An aspartate on one helix of the target, ribulose bisphosphate carboxylase small subunit 1 from Hydrogenovibrio marinus, stands out in this site. Surrounded by largely nonpolar neighbors, it hydrogen-bonds to a tryptophan of the starting antibody Fv while lying close to one of its glutamates.

Target sequence: MSQELDYPSSLSAPTSRKAETFSYLPKMTTDQIKAQVEYIISKGWNPAIEHSEPENAFSYYWYMWKLPMFGDTDANVVLAEVDACIKANPNNHVRLIGYDNYAQSQGANMLVKRGDM

Starting Fv: VH: QVQLVESGGGVVRPGRSLRLSCAASGFTFRSYAMNWVRQAPGKGLEWVAYIYYEGSIKYYRDSVKGRFTISRDDSKNTLYLQMNSLRTEDTAVYYCARTIPYSESDFLFTNAMDVWGLGTTVTVSS VL: DIVMTQSPLSLSVTPGEPASISCRSSQSLLNFWDQNELDWYLQKPGHSPQLLIYLASYRASGVPDRFSGSGSGTEYTLKISRVEAEDVGVYYCMQTKRFPMTFGQGTKLEIK

Modelled complex:
């Protein structure tokens, strides 16, 4: 059963929905991001990186950074792509996704960087 | 061993075009981001353009956007700079430079340029 | 754009004496990974630039240990513990945190 994240938030107000800050989430450390990338690769999932402006973060669809990384991807390559995405979109949120092509689902989805207002 | 050699510089009049080439040898060219940096006579260094590995991402300084195009041919180990609509202020020595590879440094995300060519001179004058 | 300001713009040093060059940025150069994206280059007379220091404090391969870098955020320093004749040239700091990447104005080092 998937986790239900049903909590009241001041972000439900119409004006507060114009920009999602994710300020209520703890910041991931570099070691935690690396560990998550290694986990995605160890599961045989395809890493993908997405980003979105804070004012567009409630959208179901974020922008894909290039394409999912298929095959024998080295964790250092995924981390370099995260850095490249951040440099290209310095004010955007960035999330890391692990696509499970066998199950045809997202095995992992996590915010790695909060964007700036 | 590791070497970058620029060519294609010359003297041209304003409004004309030049194509600079940078031949790379002694390393796996396709794995490196690459730069063009220029230096006007008697002046400091000025970054011009950047191309990511695979050629997927490019950046330019504002004064050259729309006029210059950075490109790479990984099968020929060659970096290019197509310079159109040249102006007198584009007069400089143009260097190509490679970025330190990320995968050789755990936790170190750098765009430092560890290898530079000898430069090729572009003179734009009437 | 991030503006890089070097000081001094010129210095004259007696061989064997220390030298120090400062670089200030208009914005913090600390990246997402908590690394300071500030590099130092030396351009010797008649030569291409060469990398000395990257990420504020890491010495590039082949660079003598008399060169050191320090600093964080918006203020950075290059130190040469004992200046040698081969150290003559122009020193540049450069930020790589944001495009466009930008250099300082340069600091000319001469031997007295």
């Amino acid at each position: 059963m998937s986790q239900e994240l049903d909590y009241p938030s001041s972000l439900s107000a119409p004006t507060s929905r114009k920009a999602e800050t994710f300020s209520y989430l703890p910041k991931m450390t570099t070691d935690q991001i690396k560990a998550q990338v290694e986990y995605i690769i160890s599961k045989g999932w395809n890493p993908a990186i997405e980003h979105s402006e804070p004012e567009n973060a409630f959208s179901y669809y974020w922008y894909m950074w290039k394409l999912p990384m298929f095959g024998d991807t080295d964790a250092n390559v995924v981390l370099a792509e995260v850095d490249a995405c951040i440099k290209a979109n310095p004010n955007n949120h960035v999330r890391l996704i692990g696509y499970d092509n066998y199950a045809q689902s997202q095995g992992a989805n996590m915010l790695v960087k909060r964007g700036d207002m | 061993q590791v070497q970058l050699v620029e060519s294609g510089g010359g003297v041209v009049r304003p409004g004309r075009s030049l194509r600079l080439s940078c031949a790379a040898s002694g390393f796996t060219f396709r794995s490196y981001a690459m730069n063009w940096v220029r230096q006007a006579p008697g002046k400091g260094l000025e970054w011009v353009a950047y191309i990511y590995y695979e050629g997927s991402i490019k950046y330019y300084r504002d004064s050259v956007k729309g006029r210059f195009t950075i490109s790479r041919d990984d099968s020929k180990n060659t970096l290019y700079l197509q310079m159109n609509s040249l102006r007198t202020e584009d007069t400089a020595v143009y260097y190509c430079a490679r970025t330190i590879p990320y995968s050789e440094s755990d936790f170190l995300f750098t765009n430092a340029m560890d290898v530079w060519g000898l430069g090729t001179t572009v003179t734009v004058s009437s | 754009d991030i503006v890089m300001t070097q000081s001094p713009l010129s210095l004259s040093v007696t061989p064997g004496e220390p030298a120090s060059i400062s670089c200030r940025s208009s914005q913090s150069l600390l990246n997402f990974w908590d690394q300071n994206e500030l590099d130092w280059y030396l351009q010797k007379p008649g030569h291409s630039p060469q990398l000395l220091i990257y990420l504020a404090s890491y010495r590039a391969s082949g660079v003598p240990d008399r060169f050191s870098g320090s600093g964080s955020g918006t203020e950075y320093t290059l130190k040469i513990s004992r200046v040698e004749a081969e150290d003559v040239g122009v020193y540049y700091c450069m930020q790589t945190k944001r495009f466009p990447m930008t250099f300082g104005q340069g600091t000319k080092l001469e031997i007295k």

Every structure here is predicted, and each binding outcome is inferred from those models without any measurement. HC and LC mark the antibody's heavy and light chains, residues without a prefix belong to the target, and numbering is sequential along each chain.

The aspartate is D83, and its partner is LC W33. Nearby, LC F32 rests against I33, I86 and K113, and LC E37 pairs with K87. CDR-H2 meets W65, K66 and E81, while CDR-H3 lies along L79, A80 and D83. Each design is built on the best so far, called the reference, and compared with it.

## Design 1: HC 59, HC 109, LC 34

HC Y59T, HC F109Y and LC D34E together bring a large predicted loss. In the starting Fv, HC F109 lies against L79 and D83, while the other two positions are peripheral. The variant cannot be placed reliably, so contacts cannot identify the cause. The start remains the reference.

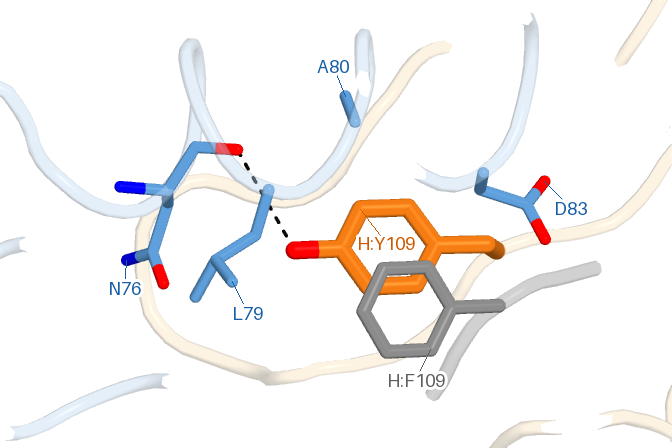
HC F109Y beside N76, L79, A80 and D83, with the old side chain gray, the new one orange and target residues blue. These views use one predicted model apiece and draw its polar contacts as dashes; the description keeps to bonds found in a majority of the models.

## Design 2: HC 52, HC 109, LC 36

With HC Y52R, HC F109L and LC N36Y, the modelled interaction gets stronger, and all three are carried forward. HC R52 replaces the tyrosine's hydrogen bond to E81 with a salt bridge and also bonds to the A80 backbone, though it approaches the positive K66. HC L109 touches A80 and D83 instead of L79 and D83, and LC 36 stays out of steady contact. Charge pairing plausibly helps, but no substitution is isolated.

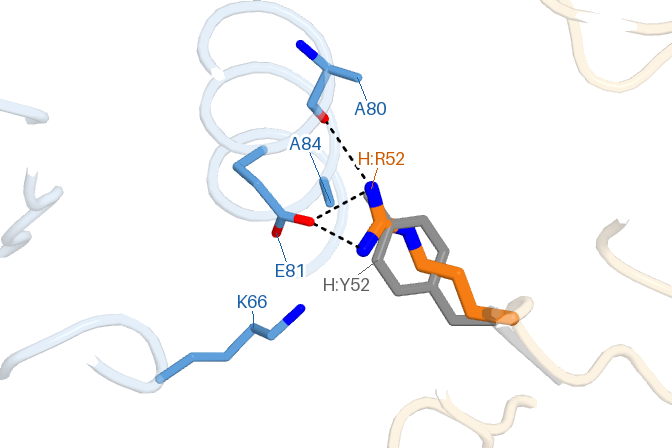
HC Y52R with K66, A80, E81 and A84.

## Design 3: HC 102

HC Y102L scores slightly above the reference and takes its place. The CDR-H3 tyrosine hydrogen-bonds to N76, whereas leucine spreads over N76, V77 and A80. The HC S103 backbone now bonds to N76, and HC F107 reaches A80. A compact nonpolar side chain seems to suit this stretch of helix.

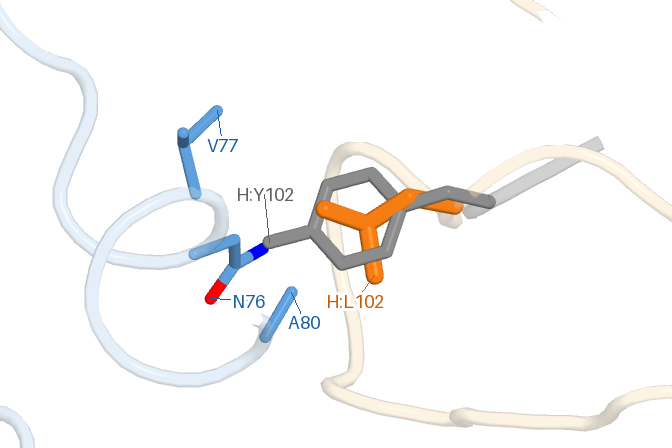
HC Y102L beside N76, V77 and A80.

## Design 4: HC 107

HC F107I is disfavored by the calculation and is dropped. The phenyl ring in CDR-H3 spans T30, N76, L79 and A80, but isoleucine reaches only T30 and L79, and HC L102 also loses N76. Hydrophobicity alone appears insufficient without the ring's reach.

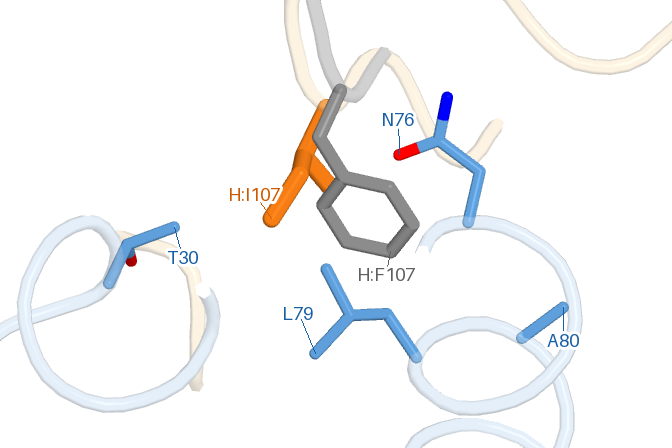
HC F107I with T30, N76, L79 and A80.

## Design 5: HC 54, HC 107, HC 111

Combining HC E54D, HC F107I and HC N111Y gives a slight predicted loss, so the reference stands. HC D54 keeps the K66 salt bridge but sits near the negative E81, and HC I107 has no lasting contact. HC Y111 bonds to D83 and leans on K87, which the asparagine only grazes. This may offset some of the cost of losing the phenylalanine.

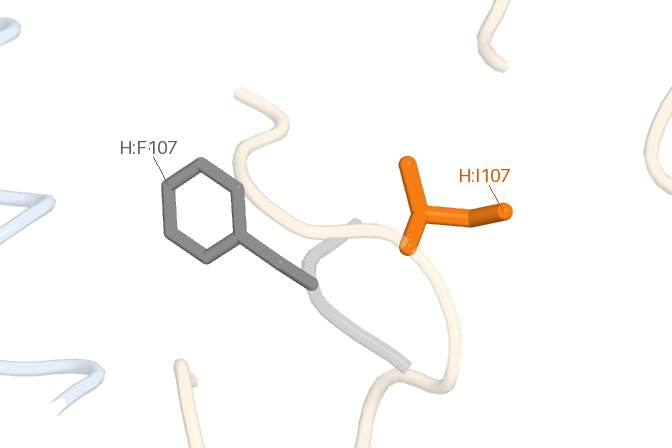
HC F107I, with the old binder overlaid on the new pose and no target residue near enough to draw.

## Design 6: HC 52, HC 111, LC 32

HC R52N, HC N111E and LC F32A score far below the reference, and none is kept. They remove the arginine that pairs with E81 and the ring covering I33, I86, V112 and K113, and add an acid near K87. Any could matter, but the new complex is too uncertain to interpret.

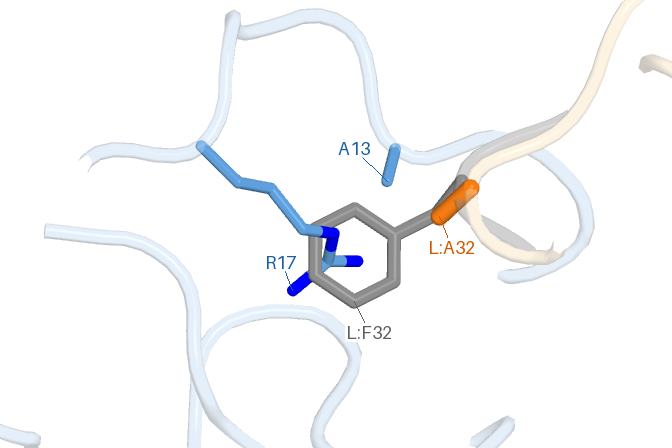
LC F32A with A13 and R17, the old binder overlaid on the new pose.

## Design 7: HC 111

HC N111L leaves the modelled interaction about level and is not adopted. Leucine makes fuller contact with K87 than asparagine does, and the HC K58 backbone bonds to S2, but HC F107 loses A80. These changes may cancel.

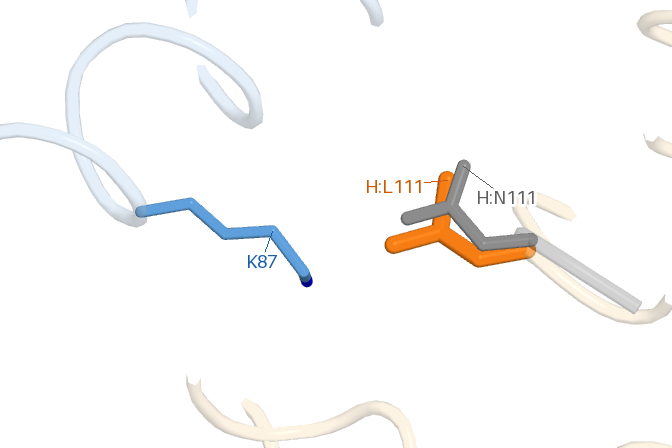
HC N111L next to K87.

## Design 8: HC 54

The calculation is essentially indifferent to HC E54D, and the glutamate stays. The shorter CDR-H2 acid still pairs with K66, though it no longer lies against it and comes close to E81. HC S56 gains a hydrogen bond to K66 as HC Y53 loses its bond to E81, apparently an even trade.

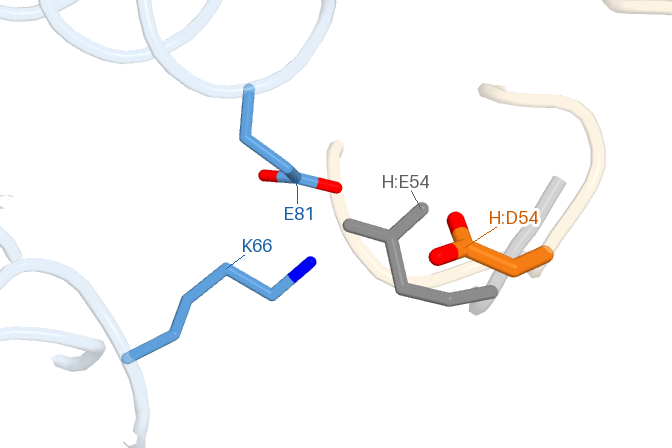
HC E54D with K66 and E81.

## Design 9: HC 53

HC Y53K scores about the same as the reference, which is retained. The tyrosine's hydrogen bond to E81 disappears, and lysine finds no steady partner despite its complementary charge. That bond seems dispensable, perhaps because HC R52 already engages E81.

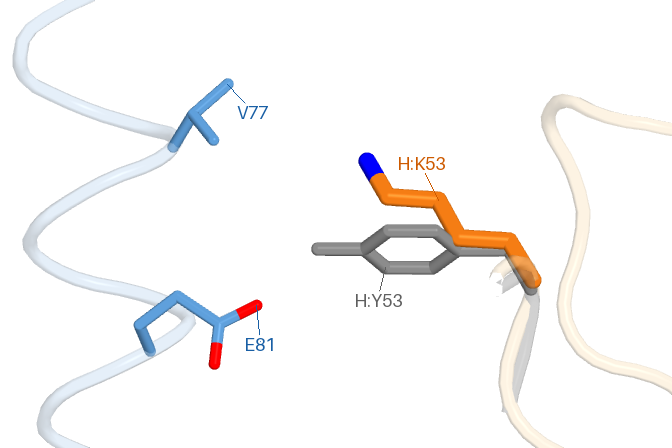
HC Y53K near V77 and E81.

## Design 10: HC 54

HC E54Q makes little predicted difference and is set aside. The neutral amide gives up the K66 salt bridge, while HC I57 and HC Y59 pick up contacts at the target's N terminus. Either these compensate or the bridge contributes little.

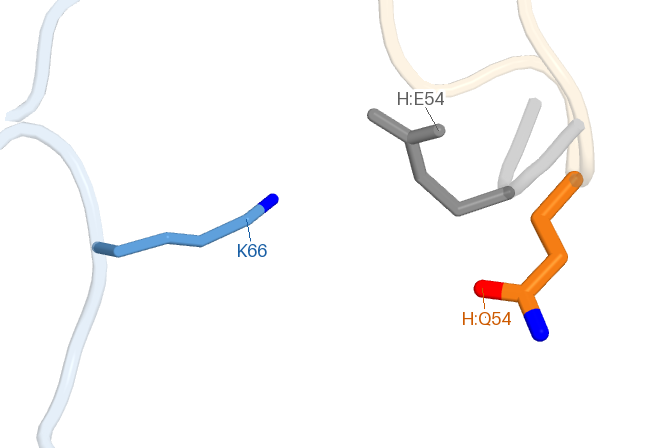
HC E54Q beside K66.

## Design 11: HC 107

With HC F107V, the modelled interaction gets weaker, so phenylalanine stays. Like isoleucine in design 4, valine holds T30 and L79 but misses N76 and A80, and HC L102 again loses N76. The repeated pattern suggests that short, branched side chains cannot span this surface.

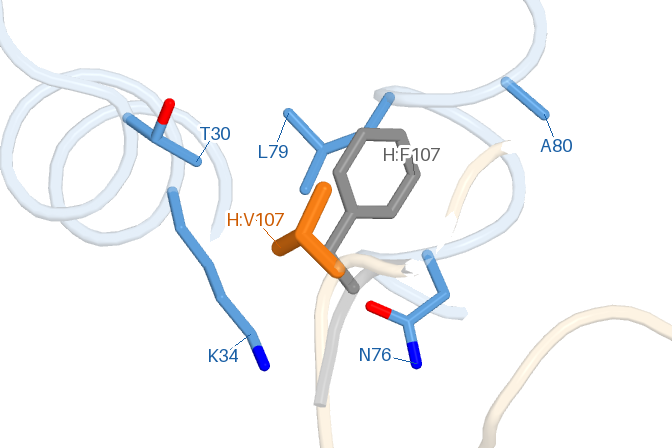
HC F107V with T30, K34, N76, L79 and A80.

## Design 12: HC 105

HC S105D yields a slight predicted gain and joins the reference. Serine only brushes K34 and N76, whereas the aspartate residue hydrogen-bonds to both through its backbone. No salt bridge appears, so the benefit may come from how CDR-H3 sits against the target.

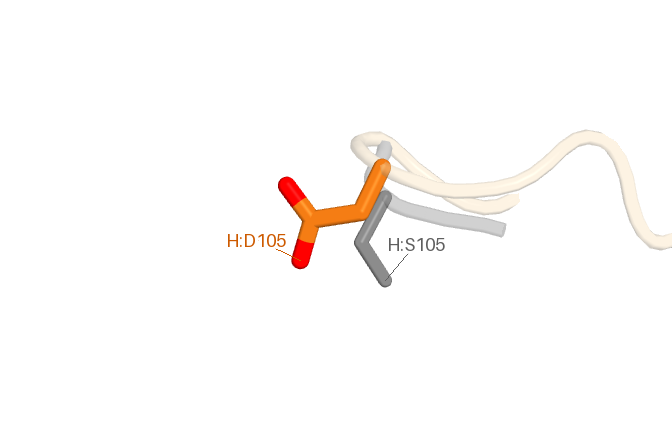
HC S105D, with no target residue near enough to draw.

## Design 13: LC 97

LC K97W scores below the new reference and is discarded. Tryptophan in CDR-L3 rests on K87, which the lysine scarcely reaches, but LC F32 loses its hold on K27 and HC L102 leaves A80. The added bulk may shift the Fv away from more useful contacts.

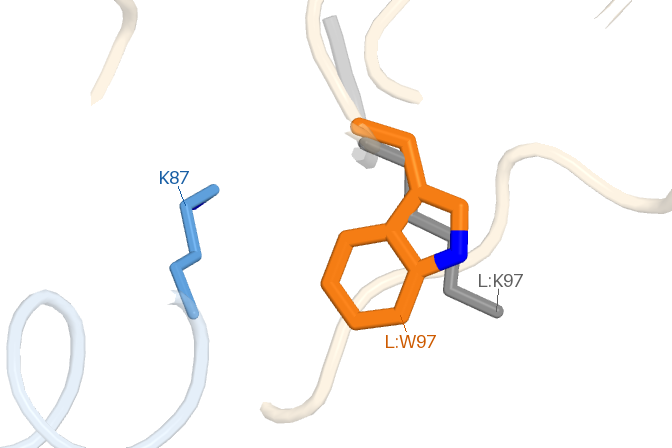
LC K97W next to K87.

## Design 14: HC 52, HC 111, LC 32

The calculation disfavors HC R52A, HC N111Y and LC F32Y as a set, leaving the reference unchanged. Alanine forfeits the E81 salt bridge and the bond to the A80 backbone. HC Y111 again engages D83 and K87, while LC Y32 bonds to the V112 backbone but leaves I33. The missing arginine is a plausible cause, though its effect cannot be separated.

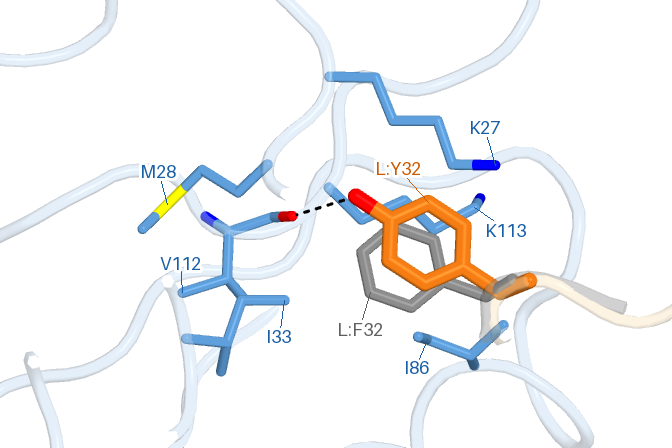
LC F32Y among K27, M28, I33, I86, V112 and K113.

## Design 15: HC 109, LC 33, LC 99

HC L109F, LC W33R and LC F99Q produce a large predicted loss and are rejected. In the reference, HC L109 touches D83, LC F99 skims K87, and LC W33 bonds to D83 while covering T30, L79 and V82. Arginine would probably replace that broad ring poorly, but no dependable model of the complex is available to support this.

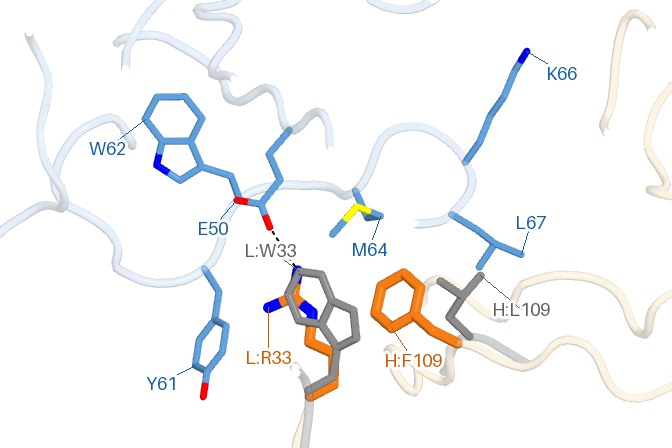
LC W33R and HC L109F with E50, Y61, W62, M64, K66 and L67, the old binder overlaid on the new pose.

## Design 16: HC 102, HC 104, LC 60

HC L102Y, HC E104S and LC A60F weaken the modelled interaction and are not kept. Tyrosine retains only A80 from the leucine's patch. HC S104 gains a backbone bond to N76, but HC D105 loses its bonds to K34 and N76. LC 60 has no steady contact in either form. The result agrees with the preference for leucine in design 3, although the other substitutions may contribute.

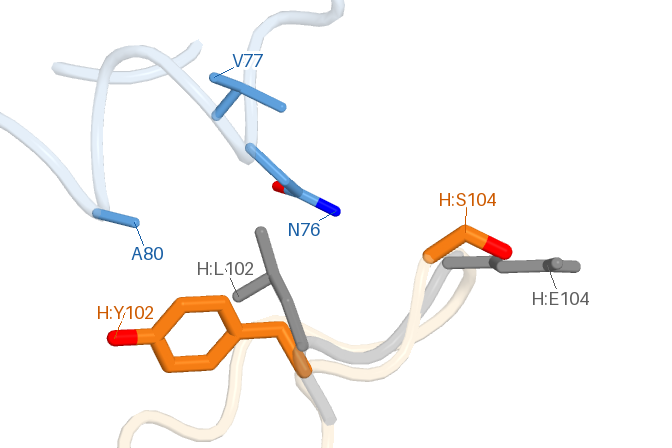
HC L102Y and HC E104S with N76, V77 and A80.

## Design 17: HC 54, HC 102, HC 103

Together, HC E54Q, HC L102N and HC S103Y score below the reference, which holds. The K66 salt bridge goes, HC N102 touches only A80, and HC 103 and HC D105 lose their backbone bonds to the target, although HC D106 now pairs with K34. Since HC E54Q alone is neutral in design 10, the CDR-H3 substitutions are the likelier cause.

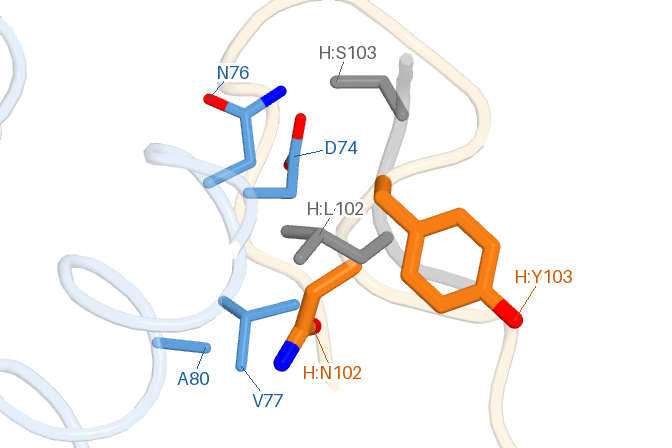
HC L102N and HC S103Y with D74, N76, V77 and A80.

## Design 18: HC 104

On its own, HC E104S is roughly a tie in the calculation and is not carried forward. Both side chains make only glancing contact with N76. This suggests that the loss in design 16 arises mainly from its other substitutions.

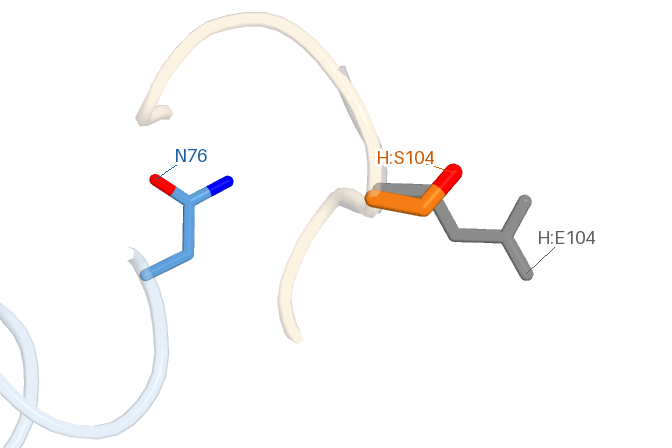
HC E104S beside N76.

## The resulting Fv

Design 12 is the best overall, carrying HC Y52R, HC Y102L, HC S105D, HC F109L and LC N36Y. It scores far above the start, and its interface is predicted with moderate confidence.

Final Fv: VH: QVQLVESGGGVVRPGRSLRLSCAASGFTFRSYAMNWVRQAPGKGLEWVAYIRYEGSIKYYRDSVKGRFTISRDDSKNTLYLQMNSLRTEDTAVYYCARTIPLSEDDFLLTNAMDVWGLGTTVTVSS VL: DIVMTQSPLSLSVTPGEPASISCRSSQSLLNFWDQYELDWYLQKPGHSPQLLIYLASYRASGVPDRFSGSGSGTEYTLKISRVEAEDVGVYYCMQTKRFPMTFGQGTKLEIK

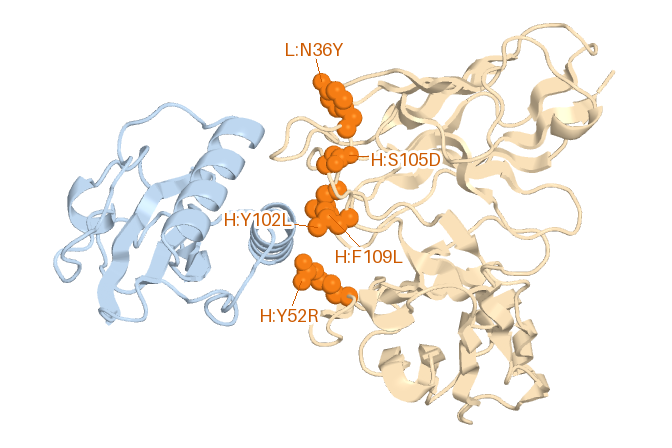
The whole final complex, with the target pale blue, the binder pale orange and side chains that differ from the start as orange spheres.

## What the target asks of a binder

The predictions favor nonpolar coverage of the helix from N76 to K87, with polar partners for its charges. In CDR-H3, that means leucine at HC 102 and phenylalanine at HC 107, with aspartate at HC 105 adding a little, apparently through backbone hydrogen bonds. Single substitutions support each of these. Arginine at HC 52 facing E81, leucine at HC 109 against D83, and the aromatic pair LC F32 and LC W33 also appear favored, but only on evidence from combined changes. The salt bridges from LC D34 to K27 and LC E37 to K87 are never tested alone.

HC 53, HC 54, HC 104 and HC 111 tolerate the single substitutions tried, without predicted gain. The calculation argues against isoleucine or valine at HC 107, tryptophan at LC 97, and combinations that remove HC R52, strip a CDR-L1 ring or disturb the CDR-H3 backbone bonds to K34 and N76.